# A nanobody against a Mesorhizobium cofactor biosynthesis protein

Our starting design was a nanobody that sat across a helix and a neighboring loop of its target, a dinitrogenase iron-molybdenum cofactor biosynthesis domain-containing protein from an unclassified Mesorhizobium. Every structure and binding outcome here came from a prediction model, and none was measured.

The target sequence, possibly a single domain: MPINQAVVLLGFREAKVFLLKGFMKNDVEIRFIHDRSLIRSCDGQKGKGTERHDFFRDVVRSLDRSLEWLILGNRSSCFGLLMYICHQNLESRVVGVEPIDMPTDADVLSRARDYFAKHDEVVAWQQLAEHGSDC

The starting nanobody: EVQLQESGGGLVQAGGSLRLSCAASGRSLSDSLMGWFRQAPGKEREFVAEIFMPAGFTYYADSVKGRFTISRDNAKNTVYLQMNSLKPEDTAVYYCAARLYDPDGTEYWGQGTQVTVSS

The two are predicted to dock like this:
Amino acid sequence: MPINQAVVLLGFREAKVFLLKGFMKNDVEIRFIHDRSLIRSCDGQKGKGTERHDFFRDVVRSLDRSLEWLILGNRSSCFGLLMYICHQNLESRVVGVEPIDMPTDADVLSRARDYFAKHDEVVAWQQLAEHGSDC
Amino acid sequence: EVQLQESGGGLVQAGGSLRLSCAASGRSLSDSLMGWFRQAPGKEREFVAEIFMPAGFTYYADSVKGRFTISRDNAKNTVYLQMNSLKPEDTAVYYCAARLYDPDGTEYWGQGTQVTVSS
């Protein structure tokens, strides 16, 4: 399987993106996305709620090749990212969201395995129902 | 202005079930985060369950996973909490809450509904 699953671990001002390449192979690429409004704050400008739009856009861009997304981390940031994703009509790629405080990389990957495994079962059931009961 | 009205609370025996409802008025909450919190006497308010109204994603406190289910009906502007396998420690006032997506993070809270689980 090419890269088609990703986990986003959201902090308030940054995100850590885990790109999963064939989960059975344990290939994980990690990317860091920083909130650009922090740069504006260093210039004396204050960010507003809409300025986090650029941060969420950058996070979603980092996921572009992935078709299944798990969102973890800061509750407020998770909600903001979900709203951005829905406004972009990409919510069908989200397999789950779980606010979690300061997880380790191992915790993130363990939760990802559980979420994606469960999601794959749901998709298989839906495909079976479409073929088996075309009613 | 949003108003949240809880209903469905009451007295139930341990092992029983209740279904709480939270109807919202004033505006559509289809673009909000809605959920349930609870507060037992002498304790801090604690998170129970939340649902992301646009897409229906849910998450739960560990103490209620497998027993409670949150669901939504966007057409009725309503969220539900199905509580199964109730325990005396679930006794609390249950509050509905909604958080809007806006710069201030505006939150609305209901008045609460009492759930009492007797042994």
């Amino acid at each position: 399987m090419p890269i088609n699953q990703a986990v986003v671990l959201l902090g308030f001002r940054e995100a850590k993106v885990f790109l999963l390449k064939g989960f059975m192979k344990n290939d994980v690429e990690i990317r860091f996305i920083h909130d650009r409004s922090l740069i504006r704050s260093c210039d004396g400008q204050k960010g507003k709620g809409t300025e986090r739009h650029d941060f969420f856009r950058d996070v979603v861009r980092s996921l572009d090749r992935s078709l299944e997304w798990l969102i973890l981390g800061n509750r407020s940031s998770c909600f903001g990212l979900l709203m951005y994703i829905c406004h972009q009509n990409l919510e069908s790629r989200v397999v789950g969201v779980e606010p979690i405080d300061m997880p380790t990389d191992a915790d993130v990957l363990s939760r990802a395995r559980d979420y994606f495994a469960k999601h794959d079962e749901v998709v298989a059931w839906q495909q079976l129902a479409e073929h088996g009961s075309d009613c | 202005e949003v108003q949240l009205q809880e209903s469905g609370g009451g007295l139930v025996q341990a092992g029983g079930s209740l279904r709480l409802s939270c109807a919202a008025s004033g505006r559509s909450l289809s673009d909000s985060l809605m959920g349930w919190f609870r507060q037992a006497p002498g304790k801090e308010r604690e998170f129970v369950a939340e649902i992301f109204m646009p897409a229906g994603f849910t998450y739960y406190a560990d103490s209620v996973k497998g027993r409670f289910t949150i669901s939504r009906d966007n057409a009725k502007n309503t969220v539900y909490l199905q509580m199964n396998s109730l325990k005396p420690e679930d006794t609390a006032v249950y509050y509905c809450a909604a958080r809007l997506y806006d710069p201030d993070g505006t939150e609305y809270w209901g008045q609460g509904t009492q759930v009492t689980v007797s042994s």

Both chains were numbered sequentially, without an antibody scheme. The nanobody's CDR2 supplied much of the interface: F52 lay on the target's helical F79, L82, M83 and C86, F57 reached the loop valines V94 and V97, and E50 formed a salt bridge with R75. CDR1 and CDR3 also met the target around F79.

A script chose the substitutions, and each design was compared with the best so far, which I will call the template.

## F52S

We began by replacing CDR2's F52, which covered the target's F79, L82, M83 and C86, with serine. The calculation strongly disfavored this design, and no reliable pose emerged. A small polar side chain probably could not cover that hydrophobic surface, so we kept phenylalanine.

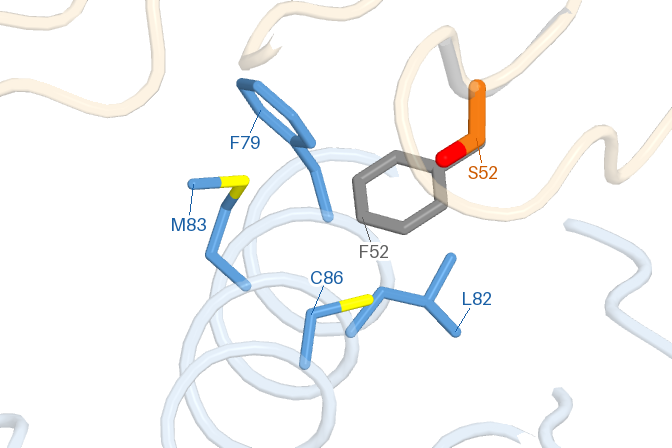
F52S overlaid on the template's pose near target F79, L82, M83 and C86, with the old side chain gray, the new one orange and target residues blue. Throughout, dashed lines are the polar contacts of just the one model drawn; only those that persist from model to model count as bonds in the text.

## L33M and R99F

In CDR1, L33 rested on the target's F79. In CDR3, R99 donated a hydrogen bond to the target's S76 but sat near the similarly charged R75. Changing them to methionine and phenylalanine gave a design that outperformed the start in silico and became the template. M33 stayed on F79, while F99 only grazed R75 and F79. Relief of charge repulsion may have helped, although the two substitutions could not be separated.

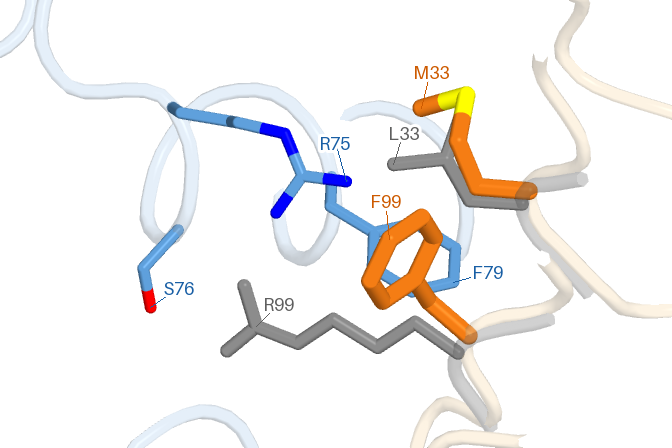
L33M and R99F beside target R75, S76 and F79.

## F57Y and Y59E

Back in CDR2, F57 nestled against the target's L82, V94 and V97, while Y59 lay along E98 and P99 and hydrogen-bonded to the proline's backbone. Tyrosine at 57 with glutamate at 59 was predicted to be severely damaging. The model could not place this nanobody with confidence. A hydroxyl among hydrophobic groups could have been costly, as could a negative charge beside E98.

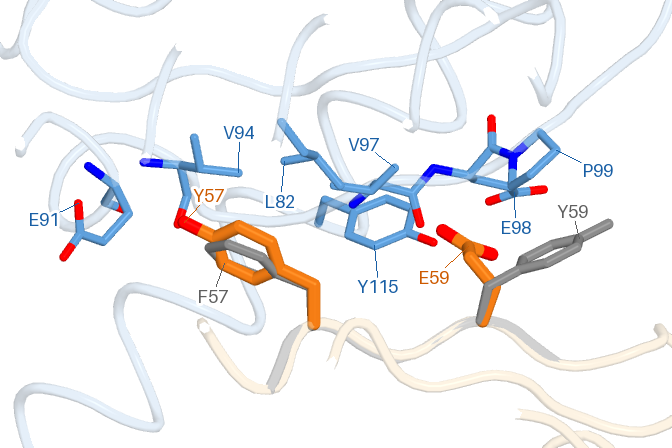
F57Y and Y59E overlaid on the template's pose near target L82, V94, V97, E98 and P99.

## F57W and D104E

Next, the binder's F57, on that same leucine and valine patch, became tryptophan, and D104, a CDR3 residue with no steady target contact, became glutamate. This design underperformed badly in silico. W57 kept the patch and reached the target's E91, which the binder's A55 stopped touching; E104 remained uninvolved. The larger ring may have crowded the site, though it was not tested alone.

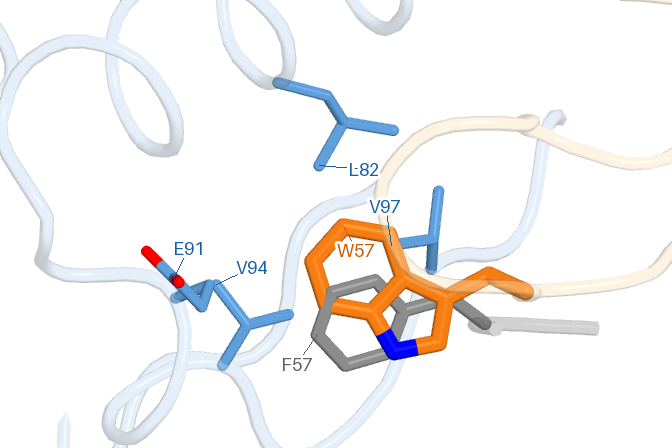
F57W among target L82, E91, V94 and V97.

## F52Y and F57I

Here both CDR2 phenylalanines changed: F52, over the target helix, to tyrosine, and F57, against the loop valines, to isoleucine. The pair was predicted to be very harmful, leaving no dependable pose. Either an added hydroxyl or the exchange of a flat ring for a branched chain could have spoiled the fit.

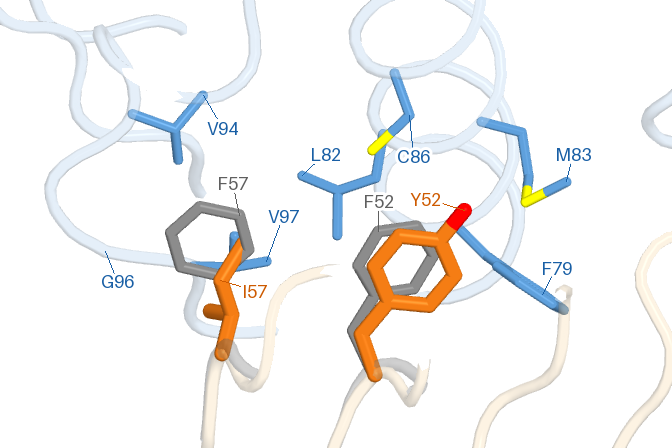
F52Y and F57I overlaid on the template's pose near target F79, L82, M83, C86, V94 and V97.

## Y59N and D104F

The binder's Y59, which lay on the target's E98 and P99, became asparagine, and the unengaged D104 became phenylalanine. The calculation disfavored the result by a wide margin. N59 touched E98 and hydrogen-bonded to the backbone of V97, while F104 found no lasting partner. The binder's F52 traded M83 and C86 for V97 and P99, and A55 left E91. Perhaps the new hydrogen bond could not replace a ring lying on proline.

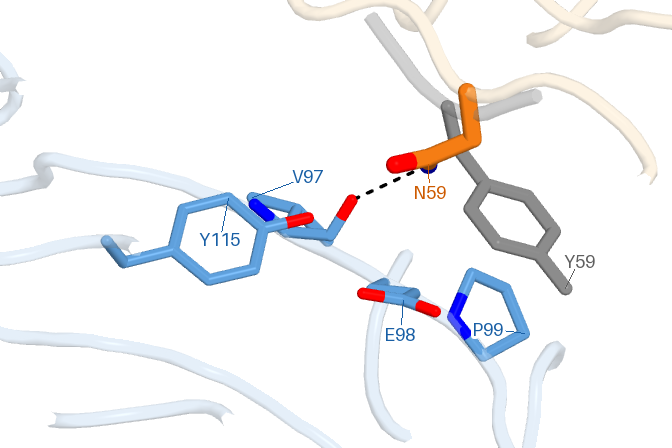
Y59N beside target V97, E98 and P99.

## Y101F

In the template, CDR3's Y101 contacted the target's T50, F79, G80 and M83 and hydrogen-bonded to the T50 backbone. Removing just its hydroxyl was predicted to be harmful, so the template stood. F101 retained F79, G80 and M83 but lost T50, which plausibly accounted for the cost in this setting.

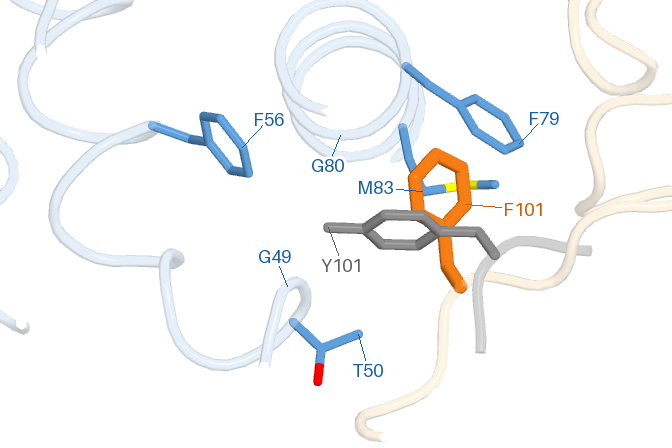
Y101F near target T50, F79, G80 and M83.

## F57R and Y101T

Arginine then replaced the binder's F57 on the target's L82, V94 and V97, and threonine replaced Y101, which spanned T50 and the helix. Together they were heavily disfavored by the calculation, and the pose became uncertain. A charge on a hydrophobic patch and a much shorter side chain at 101 were both plausible liabilities.

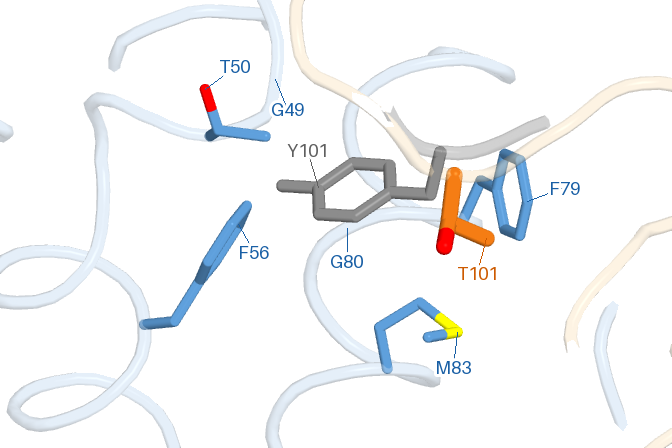
Y101T overlaid on the template's pose near target T50, F79, G80 and M83.

## M33I and E50D

The binder's M33 touched the target's F79, and E50 paired with R75. With isoleucine and aspartate in their places, the design fell far short of the template in silico. Yet both interactions survived, and the binder's D31 gained contact with M83. The contacts did not explain this loss.

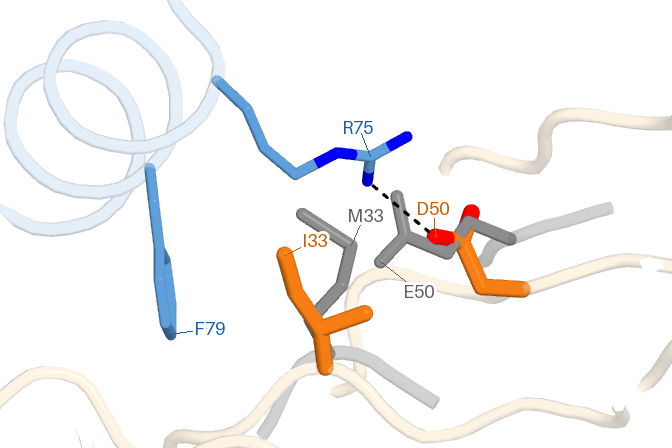
M33I and E50D beside target R75 and F79.

## Y59G and P103F

Glycine took the place of the binder's Y59 along the target's E98 and P99, and phenylalanine replaced CDR3's P103, which only brushed G47, K48 and T50. The predicted damage was large, with no convincing placement of the nanobody. Losing the tyrosine's packing may have been responsible, or removing proline may have loosened CDR3.

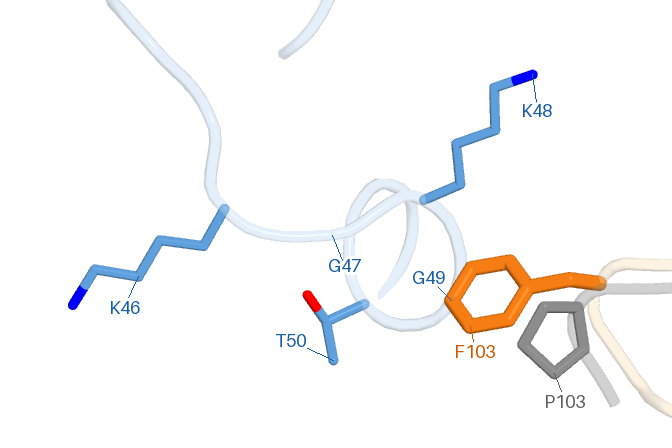
P103F near target G47, K48 and T50.

## M33L and F99L

Now leucine replaced both the binder's M33, on the target's F79, and F99, lightly touching R75 and F79. The design greatly underperformed the template in silico. Both leucines met F79, and the binder's D31 picked up M83, so the contacts offered little explanation. Since L99 was also uncharged, merely removing the original arginine seemed insufficient to reproduce the earlier gain.

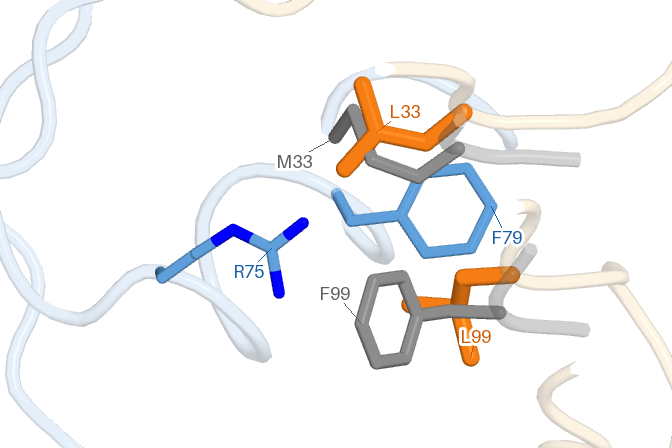
M33L and F99L beside target R75 and F79.

## A55G and Y101F

CDR2's A55, which touched the target's E91, became glycine, while Y101, bonded to the T50 backbone and lying on the helix, again became phenylalanine. This combination was favored by the calculation and became the template.

G55 just skimmed the target's C86, and F101 held F79, G80 and M83. Elsewhere, the binder's D31 gained M83, M33 gained R75, and F52 exchanged M83 and C86 for V97. Because Y101F alone had done worse, glycine made the difference in this background, perhaps by letting CDR2 settle differently.

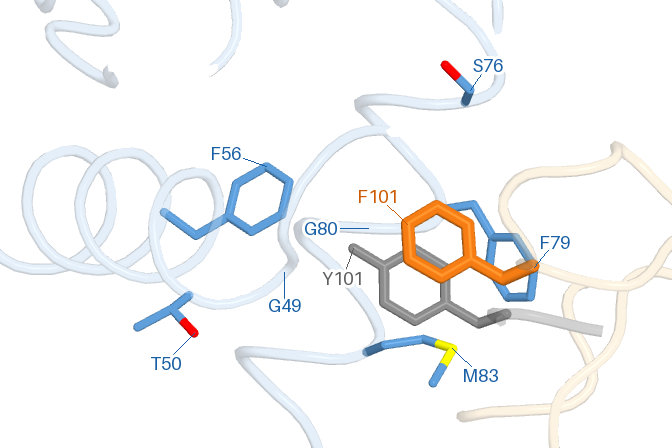
Y101F near target T50, F79, G80 and M83.

## F57Y and D104N

The binder's F57 now lay against the target's L82 and the stretch from V94 to V97, and D104 still had no regular partner. Substituting tyrosine and asparagine was predicted to be highly damaging. The nanobody adopted a different pose, with Y57 scarcely reaching the target's E130, and N104 touching E51 and forming backbone hydrogen bonds with R52 and H53. The hydroxyl may have been unwelcome at the original patch, though N104 could also have contributed.

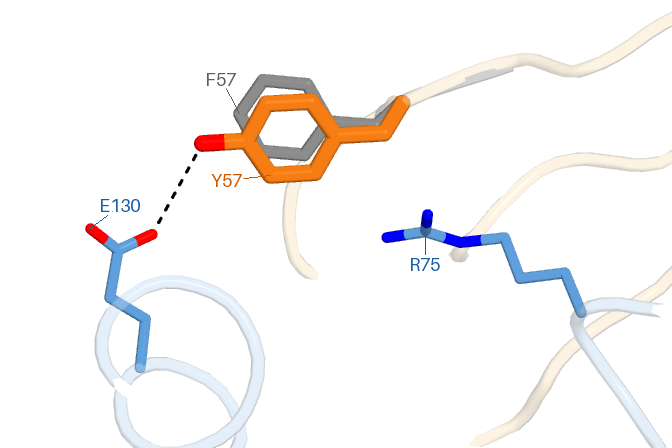
F57Y with target R75 and E130, the template nanobody overlaid on the new pose.

## F101M

The binder's F101, resting on the target's F79, G80 and M83, was changed to methionine. That substitution was predicted to be advantageous, and we carried it forward. M101 contacted S76 and F79, and the binder's F52 gained C78. A flexible hydrophobic chain may have suited the adjusted interface better than a rigid ring.

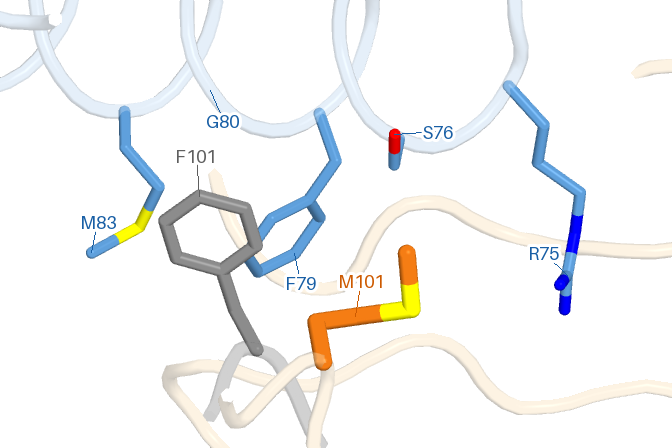
F101M near target S76, F79, G80 and M83.

## D31N and P54A

CDR1's D31 touched the target's M83, and CDR2's P54 sat on F79 and M83. Exchanging them for asparagine and alanine was sharply disfavored by the calculation, and no trustworthy pose remained. Proline may have provided both packing and loop shape, but its role could not be separated from the aspartate's.

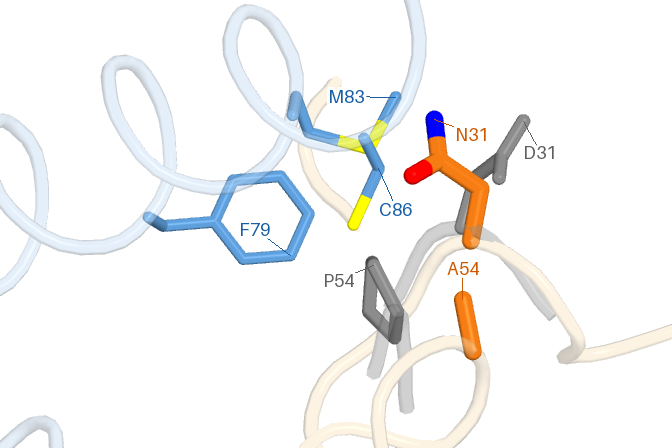
D31N and P54A overlaid on the template's pose near target F79, M83 and C86.

## What the predictions favored

The best design carried L33M, A55G, R99F and Y101M. It far outperformed the start in silico, with a confidently predicted interface.

Its sequence was: EVQLQESGGGLVQAGGSLRLSCAASGRSLSDSMMGWFRQAPGKEREFVAEIFMPGGFTYYADSVKGRFTISRDNAKNTVYLQMNSLKPEDTAVYYCAAFLMDPDGTEYWGQGTQVTVSS

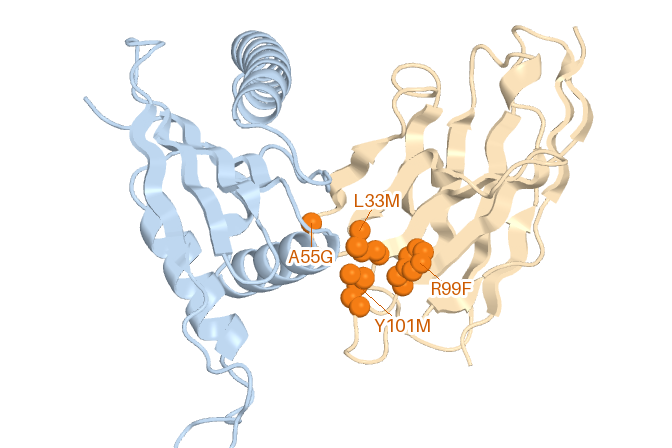
The final complex, with the target pale blue, the nanobody pale orange and side chains differing from the start as orange spheres.

The predictions favored hydrophobic coverage of the target's helix around F79 and L82 and of the adjoining loop. The binder's F52 bridged the two, F57 covered the valines, Y59 lay on E98 and P99, and P54 met F79 and M83. Around the target's R75, the preferred arrangement was the binder's E50 for the salt bridge, with M33 and F99 alongside. Glycine at 55 worked well with phenylalanine at 101, and methionine there did better still. The framework's K65 remained near the target's R111, a possible repulsion that went untested.

What the calculations argued against was disturbing the binder's CDR2 aromatics. Every design that altered F52, F57 or Y59 did far worse, although only F52S was tested alone. Even conservative paired substitutions involving 33, 50 and 99 were disfavored, suggesting that this target called for particular side-chain shapes as well as the appropriate charge and hydrophobicity.